Mutations in a nanobody against a Zoopagomycota cytoplasmic protein

Target, a cytoplasmic protein from Zoopagomycota or possibly one domain of it: MSKTTAANRGTLTVRLIKSFEYRTFKNIVLRDVDFAHTTAGELKARIQTEIHTASGMKPFRTVPYDTLKIYTKAHGAKMANQTNNLIINLDNNEWILSNDHDMLDYHGIGHETEISYYNREAFEQFKHNPEVKW

Starting nanobody: QVQLQESGGGLVQAGGSLRLSCAVSGITASKANMYWYRQAPGKQRELVAIIISSGIIFYADSAKGRFTISRDNTKNTVYLQMDNLKPEDTAVYYCNAVYKFSEYWGQGTQVTVSS

Co-folded model of the target and the binder:
Amino acid sequence: MSKTTAANRGTLTVRLIKSFEYRTFKNIVLRDVDFAHTTAGELKARIQTEIHTASGMKPFRTVPYDTLKIYTKAHGAKMANQTNNLIINLDNNEWILSNDHDMLDYHGIGHETEISYYNREAFEQFKHNPEVKW
Amino acid sequence: QVQLQESGGGLVQAGGSLRLSCAVSGITASKANMYWYRQAPGKQRELVAIIISSGIIFYADSAKGRFTISRDNTKNTVYLQMDNLKPEDTAVYYCNAVYKFSEYWGQGTQVTVSS
């Protein structure tokens, strides 16, 4: 059986963000994701399961994760501006997966897409910080 | 002060049902990520079910099809309905909440399923 015959299946990297101020995060890799048949809500559920079952995840279990936002698409071009904040995309609000019922491929999510999973309130507080990042 | 208090445990025959309650005070359960865990004697604590603040629900494989997590926002309470109970479901069941970067645990309620 060949992995290359599944056109809408692939790997996602999820950036679990603990702290924006200290840039604390951990990557997890989700393999064999069916982008046409997985909703944003189901993706959140898979990520939560990893946080609560995989080894080495205890420091991230206190974060009230609620929001997915595309960090970079597999062939994304916006990395230059995003290097000033290596853990989350600051510019593209339309890259937030705001509807839990949307299929991942509706948002252009595919193989090797990187997605941030974070607490929205903490992110908005960070964005309003008057520090040099703006 | 945040408190999570579980209730509804007890002794039940195999095939029976129980409903566990987690009464939440000091935080709003609908704004928290809420979890049920269980721990059998001599075993590690294991995840049973999740309801995150948006209302998305997940079950561990051992719970699928038999257990139902729910939340009553007017009572600030999370439930675990357990049907078709088996002796291997015998454990202390814990309610857990994550809210504003803090984690809270209840004291647990014993569930014992006799064959």

The site comprised a helical surface of the target, including K44, A45, Q48, T49 and H52, a loop carrying T62, V63 and P64, and neighbours such as D100, N119 and A122. The nanobody met the helix mainly through CDR2 and Y35, and the loop mainly through CDR3. Residues are numbered sequentially along each chain, not by an antibody scheme, and all mutations are in the nanobody. Every structure and binding effect described here was computed, and none was measured in a laboratory. The starting nanobody served as the first lead.

Trial 1. A29->F + N33->L altered CDR1, where A29 had no stable contact and N33 hydrogen-bonded to the backbone of target Y65. Predicted binding was essentially unchanged, and the current lead was kept. F29 found no lasting partner, while L33 rested against target P64, perhaps offsetting the lost hydrogen bond with nonpolar contact.

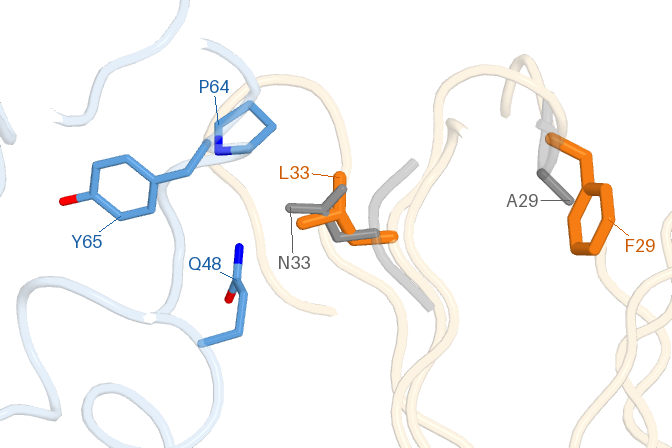
N33->L + A29->F near target Q48, P64 and Y65, with old side chains in gray, new ones in orange and target residues in blue. Only one of the repeated predictions is pictured each time, with dashes for its possible hydrogen bonds; some don't hold up in repeat predictions, and the text doesn't count them.

Trial 2. I52->K + F58->P replaced two CDR2 residues on the helix: I52 lay against target K44 and Q48, and F58 against A45 and T49. The variant was a poorer predicted binder and could not be placed reliably. Lysine may have been repelled by target K44, or proline may have distorted the nanobody backbone.

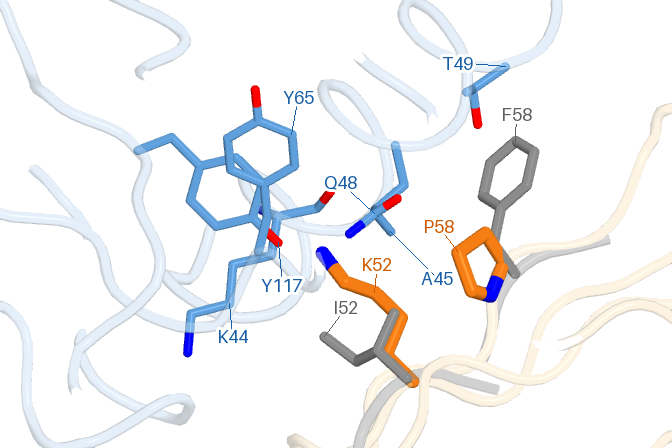
I52->K + F58->P, laid onto the earlier design's pose, with target K44, A45, Q48 and T49.

Trial 3. V98->D changed the CDR3 valine that sat on target T62, V63 and P64. This single mutation was predicted to be deleterious. No dependable binding mode emerged, probably because a carboxylate is costly to bury against such a largely nonpolar stretch.

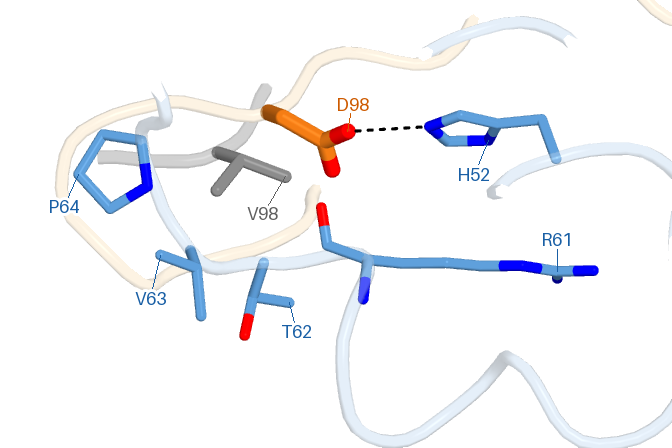
V98->D beside target T62, V63 and P64.

Trial 4. F101->D + S102->D acted further along CDR3. F101 contacted target V63, P64, N119 and A122, whereas S102 only grazed T62. Predicted binding was greatly reduced, and the docking became uncertain. Two adjacent negative charges plausibly suited this patch poorly, although their effects were not separated.

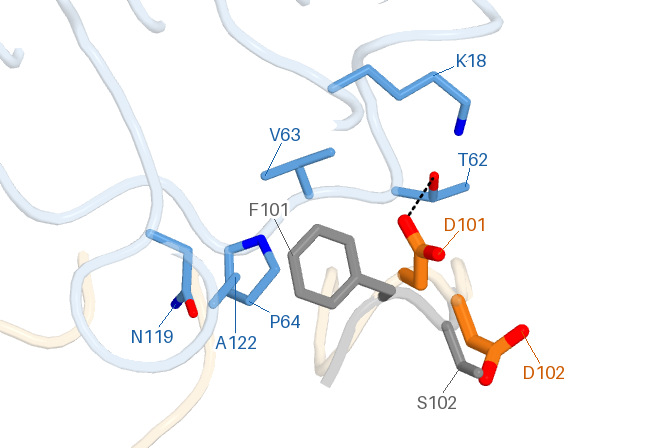
F101->D + S102->D with target T62, V63, P64, N119 and A122.

Trial 5. N33->P + I52->F exchanged the hydrogen-bond partner of target Y65 and the isoleucine on target K44 and Q48. By the model, the variant was less likely to bind, and its position was unresolved. Proline may have strained CDR1, or the phenyl ring may have crowded the helix.

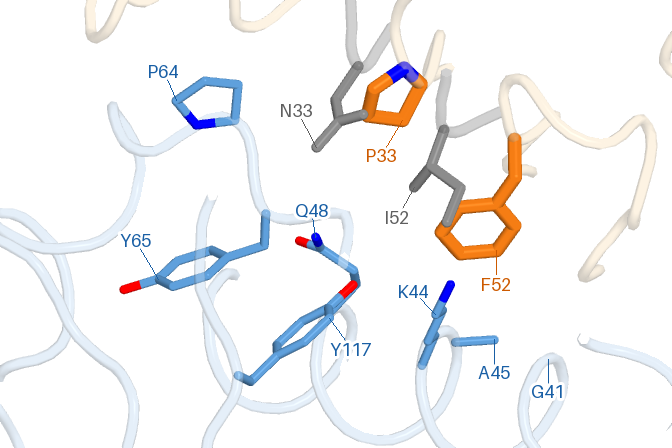
I52->F + N33->P with target K44, Q48, P64 and Y65.

Trial 6. V98->N + F101->I replaced both CDR3 residues that covered target V63 and P64. The result was a much poorer predicted binder, with no well-defined placement. A polar amide at 98 could have disfavored packing on the loop, as suspected for aspartate, but the branched isoleucine may also have fitted badly.

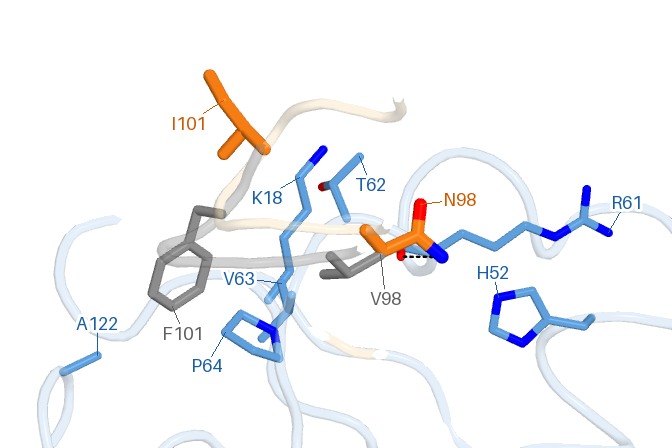
V98->N + F101->I with target T62, V63, P64 and A122.

Trial 7. In Y35->S + I56->L, the CDR1 tyrosine had hydrogen-bonded to target Q48 and H52 and lain against H52, while I56 in CDR2 touched target G41 and D100. The pair was predicted to be neutral and was not retained. S35 made no persistent contact, and L56 added target K44 to its neighbours. The tyrosine's hydrogen bonds therefore appeared dispensable, unless L56 compensated for them.

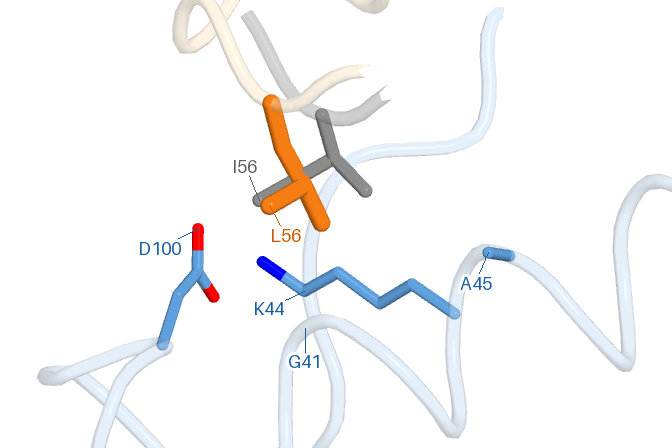
I56->L with target G41, K44, A45 and D100.

Trial 8. K100->Y + E103->R concerned two peripheral CDR3 residues, with K100 brushing target P64 and E121, and E103 brushing R61 and T62. Predicted binding fell sharply, and the model settled on no convincing complex. Such light contacts did not explain the loss. Charge may have mattered, since the mutations removed a positive group near target E121 and introduced one near R61.

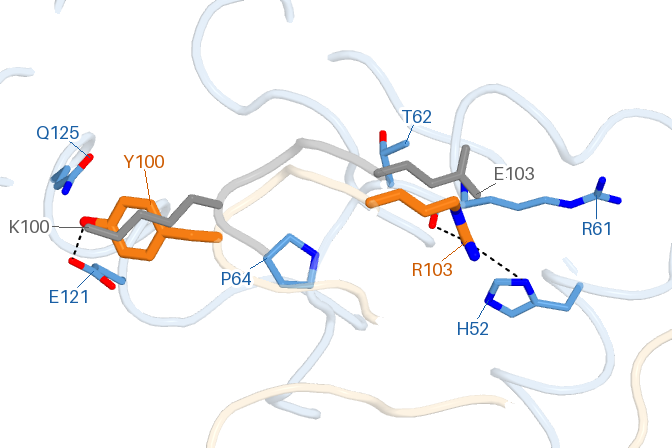
E103->R + K100->Y with target R61, T62, P64 and E121.

Trial 9. S53->T added a methyl group to a CDR2 residue in marginal contact with target D66. It made no appreciable difference to predicted binding, so the current lead stood. The threonine remained just as marginal, consistent with a position at the rim of the interface.

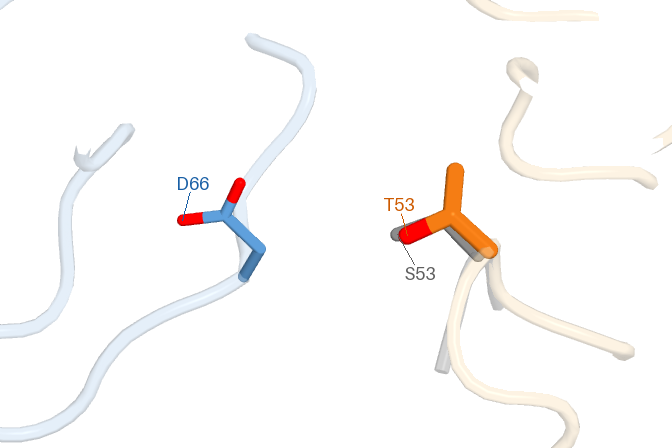
S53->T beside target D66.

Trial 10. Y35->L + I56->V revisited the tyrosine on target Q48 and H52 and the isoleucine on target G41 and D100. Predicted binding was improved, and this variant became the current lead. L35 packed against H52 without hydrogen bonds, and V56 touched target G41, K44 and D100. Leucine may have supplied a nonpolar contact that serine could not in trial 7, though the shorter residue at 56 may also have helped.

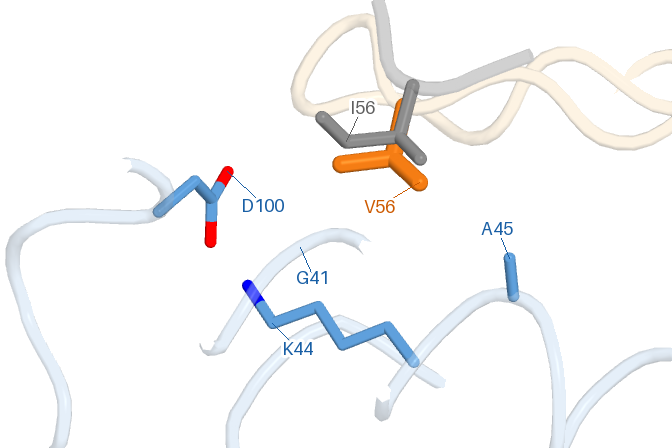
I56->V with target G41, K44, A45 and D100.

Trial 11. F101->G removed the ring that lay on target V63, P64, N119 and A122. The model found the variant about as likely to bind, and F101 was kept. G101 formed a main-chain hydrogen bond with the backbone of target T62, which may have made up for the lost packing. The ring was thus not essential in this background.

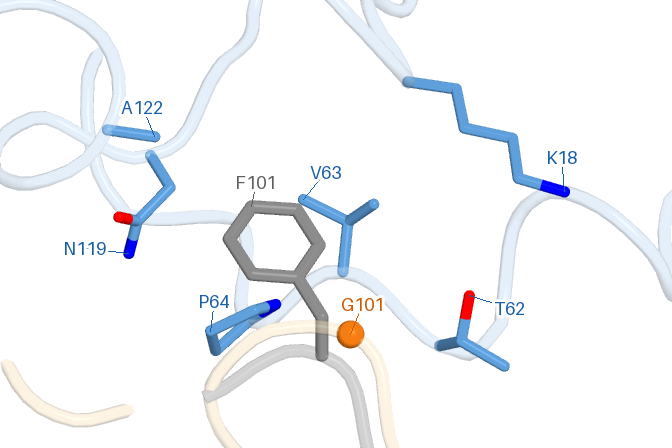
F101->G with target T62, V63, P64, N119 and A122.

Trial 12. V56->G + F58->D replaced the CDR2 valine on target G41, K44 and D100 and the phenylalanine on target A45 and T49. The variant was a far better predicted binder and took over as the current lead. G56 only skimmed G41 and A45, while D58 hydrogen-bonded to T49 and lay against A45 and R46. Framework L47 gained target T49 and T53, and I52 gained A45, whereas N33 lost target P64 and Y65, and V98 lost V63. Smaller side chains may have let the nanobody settle differently on the helix, with aspartate suiting the basic surroundings, but neither mutation was tested alone.

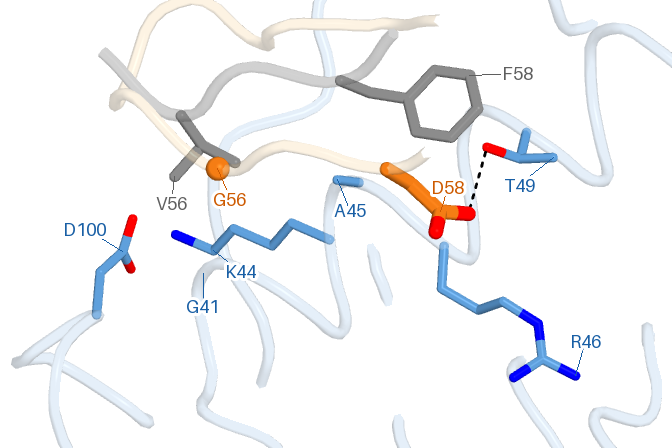
F58->D + V56->G with target G41, K44, A45, R46, T49 and D100.

Trial 13. N33->L was applied alone to an asparagine that now had only slight contact with target Q48. The mutation was predicted to be beneficial and was carried forward. L33 packed against target Q48 and H52, and I50 gained target T49, although I52 lost Q48. Unlike in trial 1, leucine faced the helix and displaced no hydrogen bond to Y65, which probably accounted for the different outcome.

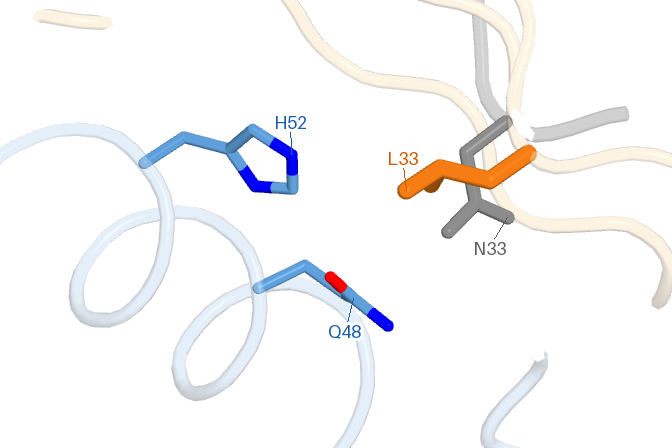
N33->L with target Q48 and H52.

Trial 14. L33->A + I52->F changed the leucine on target Q48 and H52 and the isoleucine on target K44 and A45. By the model, binding became much less likely, and no trustworthy arrangement was found. Alanine was presumably too short to replace the leucine's packing. Phenylalanine at 52 was again a suspect, as in trial 5, though it was never isolated.

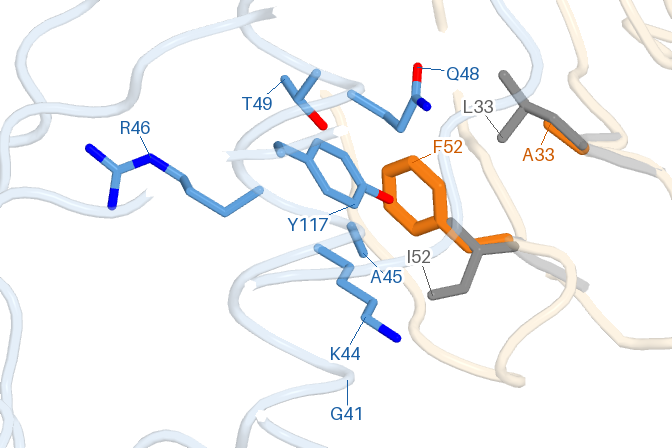
I52->F + L33->A, laid onto the earlier design's pose, with target K44, A45 and Q48.

Trial 15. L35->Y + V98->I enlarged the residues touching target H52 and T62, respectively. Predicted binding was strongly reduced. Y35 kept H52 and regained its hydrogen bond to target Q48, and I98 stayed on T62. A few contacts appeared elsewhere, but L33 lost target Q48 and I50 lost T49. The tyrosine may have disturbed neighbouring packing on the helix, although a cost from I98 could not be excluded.

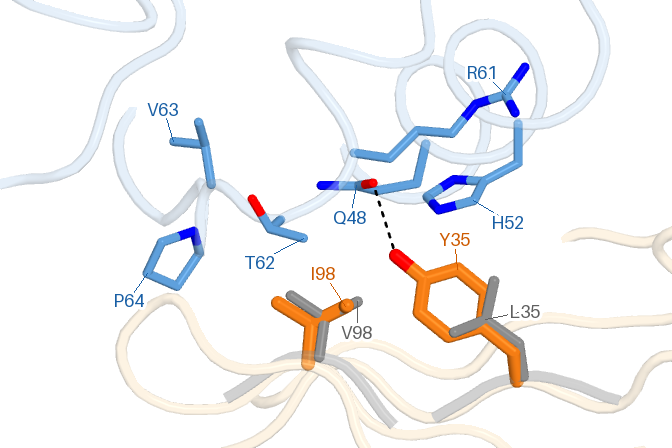
V98->I + L35->Y with target Q48, H52 and T62.

Trial 16. I50->L + F101->W involved both parts of the site. I50 in CDR2 touched target Q48 and T49, while F101 lay on target V63 and P64, with a backbone hydrogen bond to T62. The pair improved predicted binding and gave the new current lead. L50 added target A45, and W101 spanned V63, P64, N119 and A122 without that hydrogen bond. Broader packing at either position could have produced the gain.

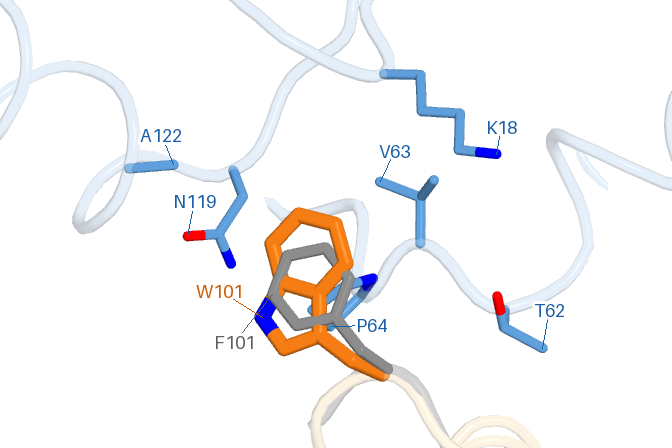
F101->W with target T62, V63, P64, N119 and A122.

Trial 17. D58->T + W101->G replaced the aspartate on target A45 and T49 and the tryptophan over target V63, P64, N119 and A122. The combination was predicted to be highly deleterious. T58 preserved both the A45 contact and the hydrogen bond to T49, but G101 scarcely reached target T62 and P64. Here glycine lacked the backbone hydrogen bond seen in trial 11, so the lost packing may have gone uncompensated. Removing the charge at 58 may also have contributed.

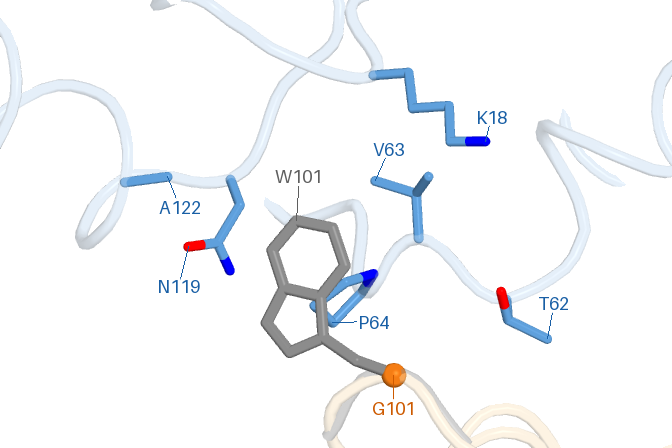
W101->G with target T62, V63, P64, N119 and A122.

The best design came from trial 16 and carried N33->L + Y35->L + I50->L + I56->G + F58->D + F101->W. It was a far better predicted binder than the starting nanobody, with a confidently modelled interface.

Final nanobody: QVQLQESGGGLVQAGGSLRLSCAVSGITASKALMLWYRQAPGKQRELVALIISSGGIDYADSAKGRFTISRDNTKNTVYLQMDNLKPEDTAVYYCNAVYKWSEYWGQGTQVTVSS

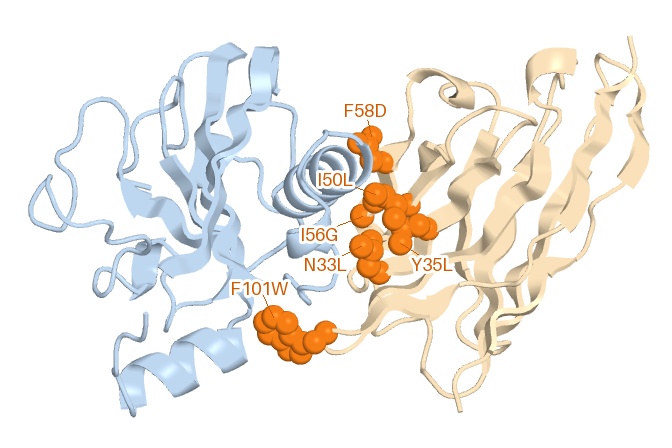
The whole final complex, with the target in pale blue, the nanobody in pale orange and side chains that differ from the start as orange spheres.

For this target, the predictions favored medium-sized aliphatic side chains along the helix. Nanobody L33, L35, L47, L50 and I52 together covered target K44, A45, Q48, T49, H52 and T53. Polar anchors came from D58, hydrogen-bonded to target T49, and S54, hydrogen-bonded to target D100, with glycine favored at 56 alongside D58. In CDR3, the preferred arrangement placed valine at 98 on target T62 and tryptophan at 101 across target V63, P64, N119 and A122.

The predictions argued against aspartate at 98. More tentatively, because the evidence came from paired mutations, they disfavored lysine or phenylalanine at 52, proline at 33 or 58, acidic residues at 101 and 102, and replacing K100 and E103. Once the helix packing was established, shrinking L33, restoring Y35 and removing the ring at 101 each accompanied a large predicted loss.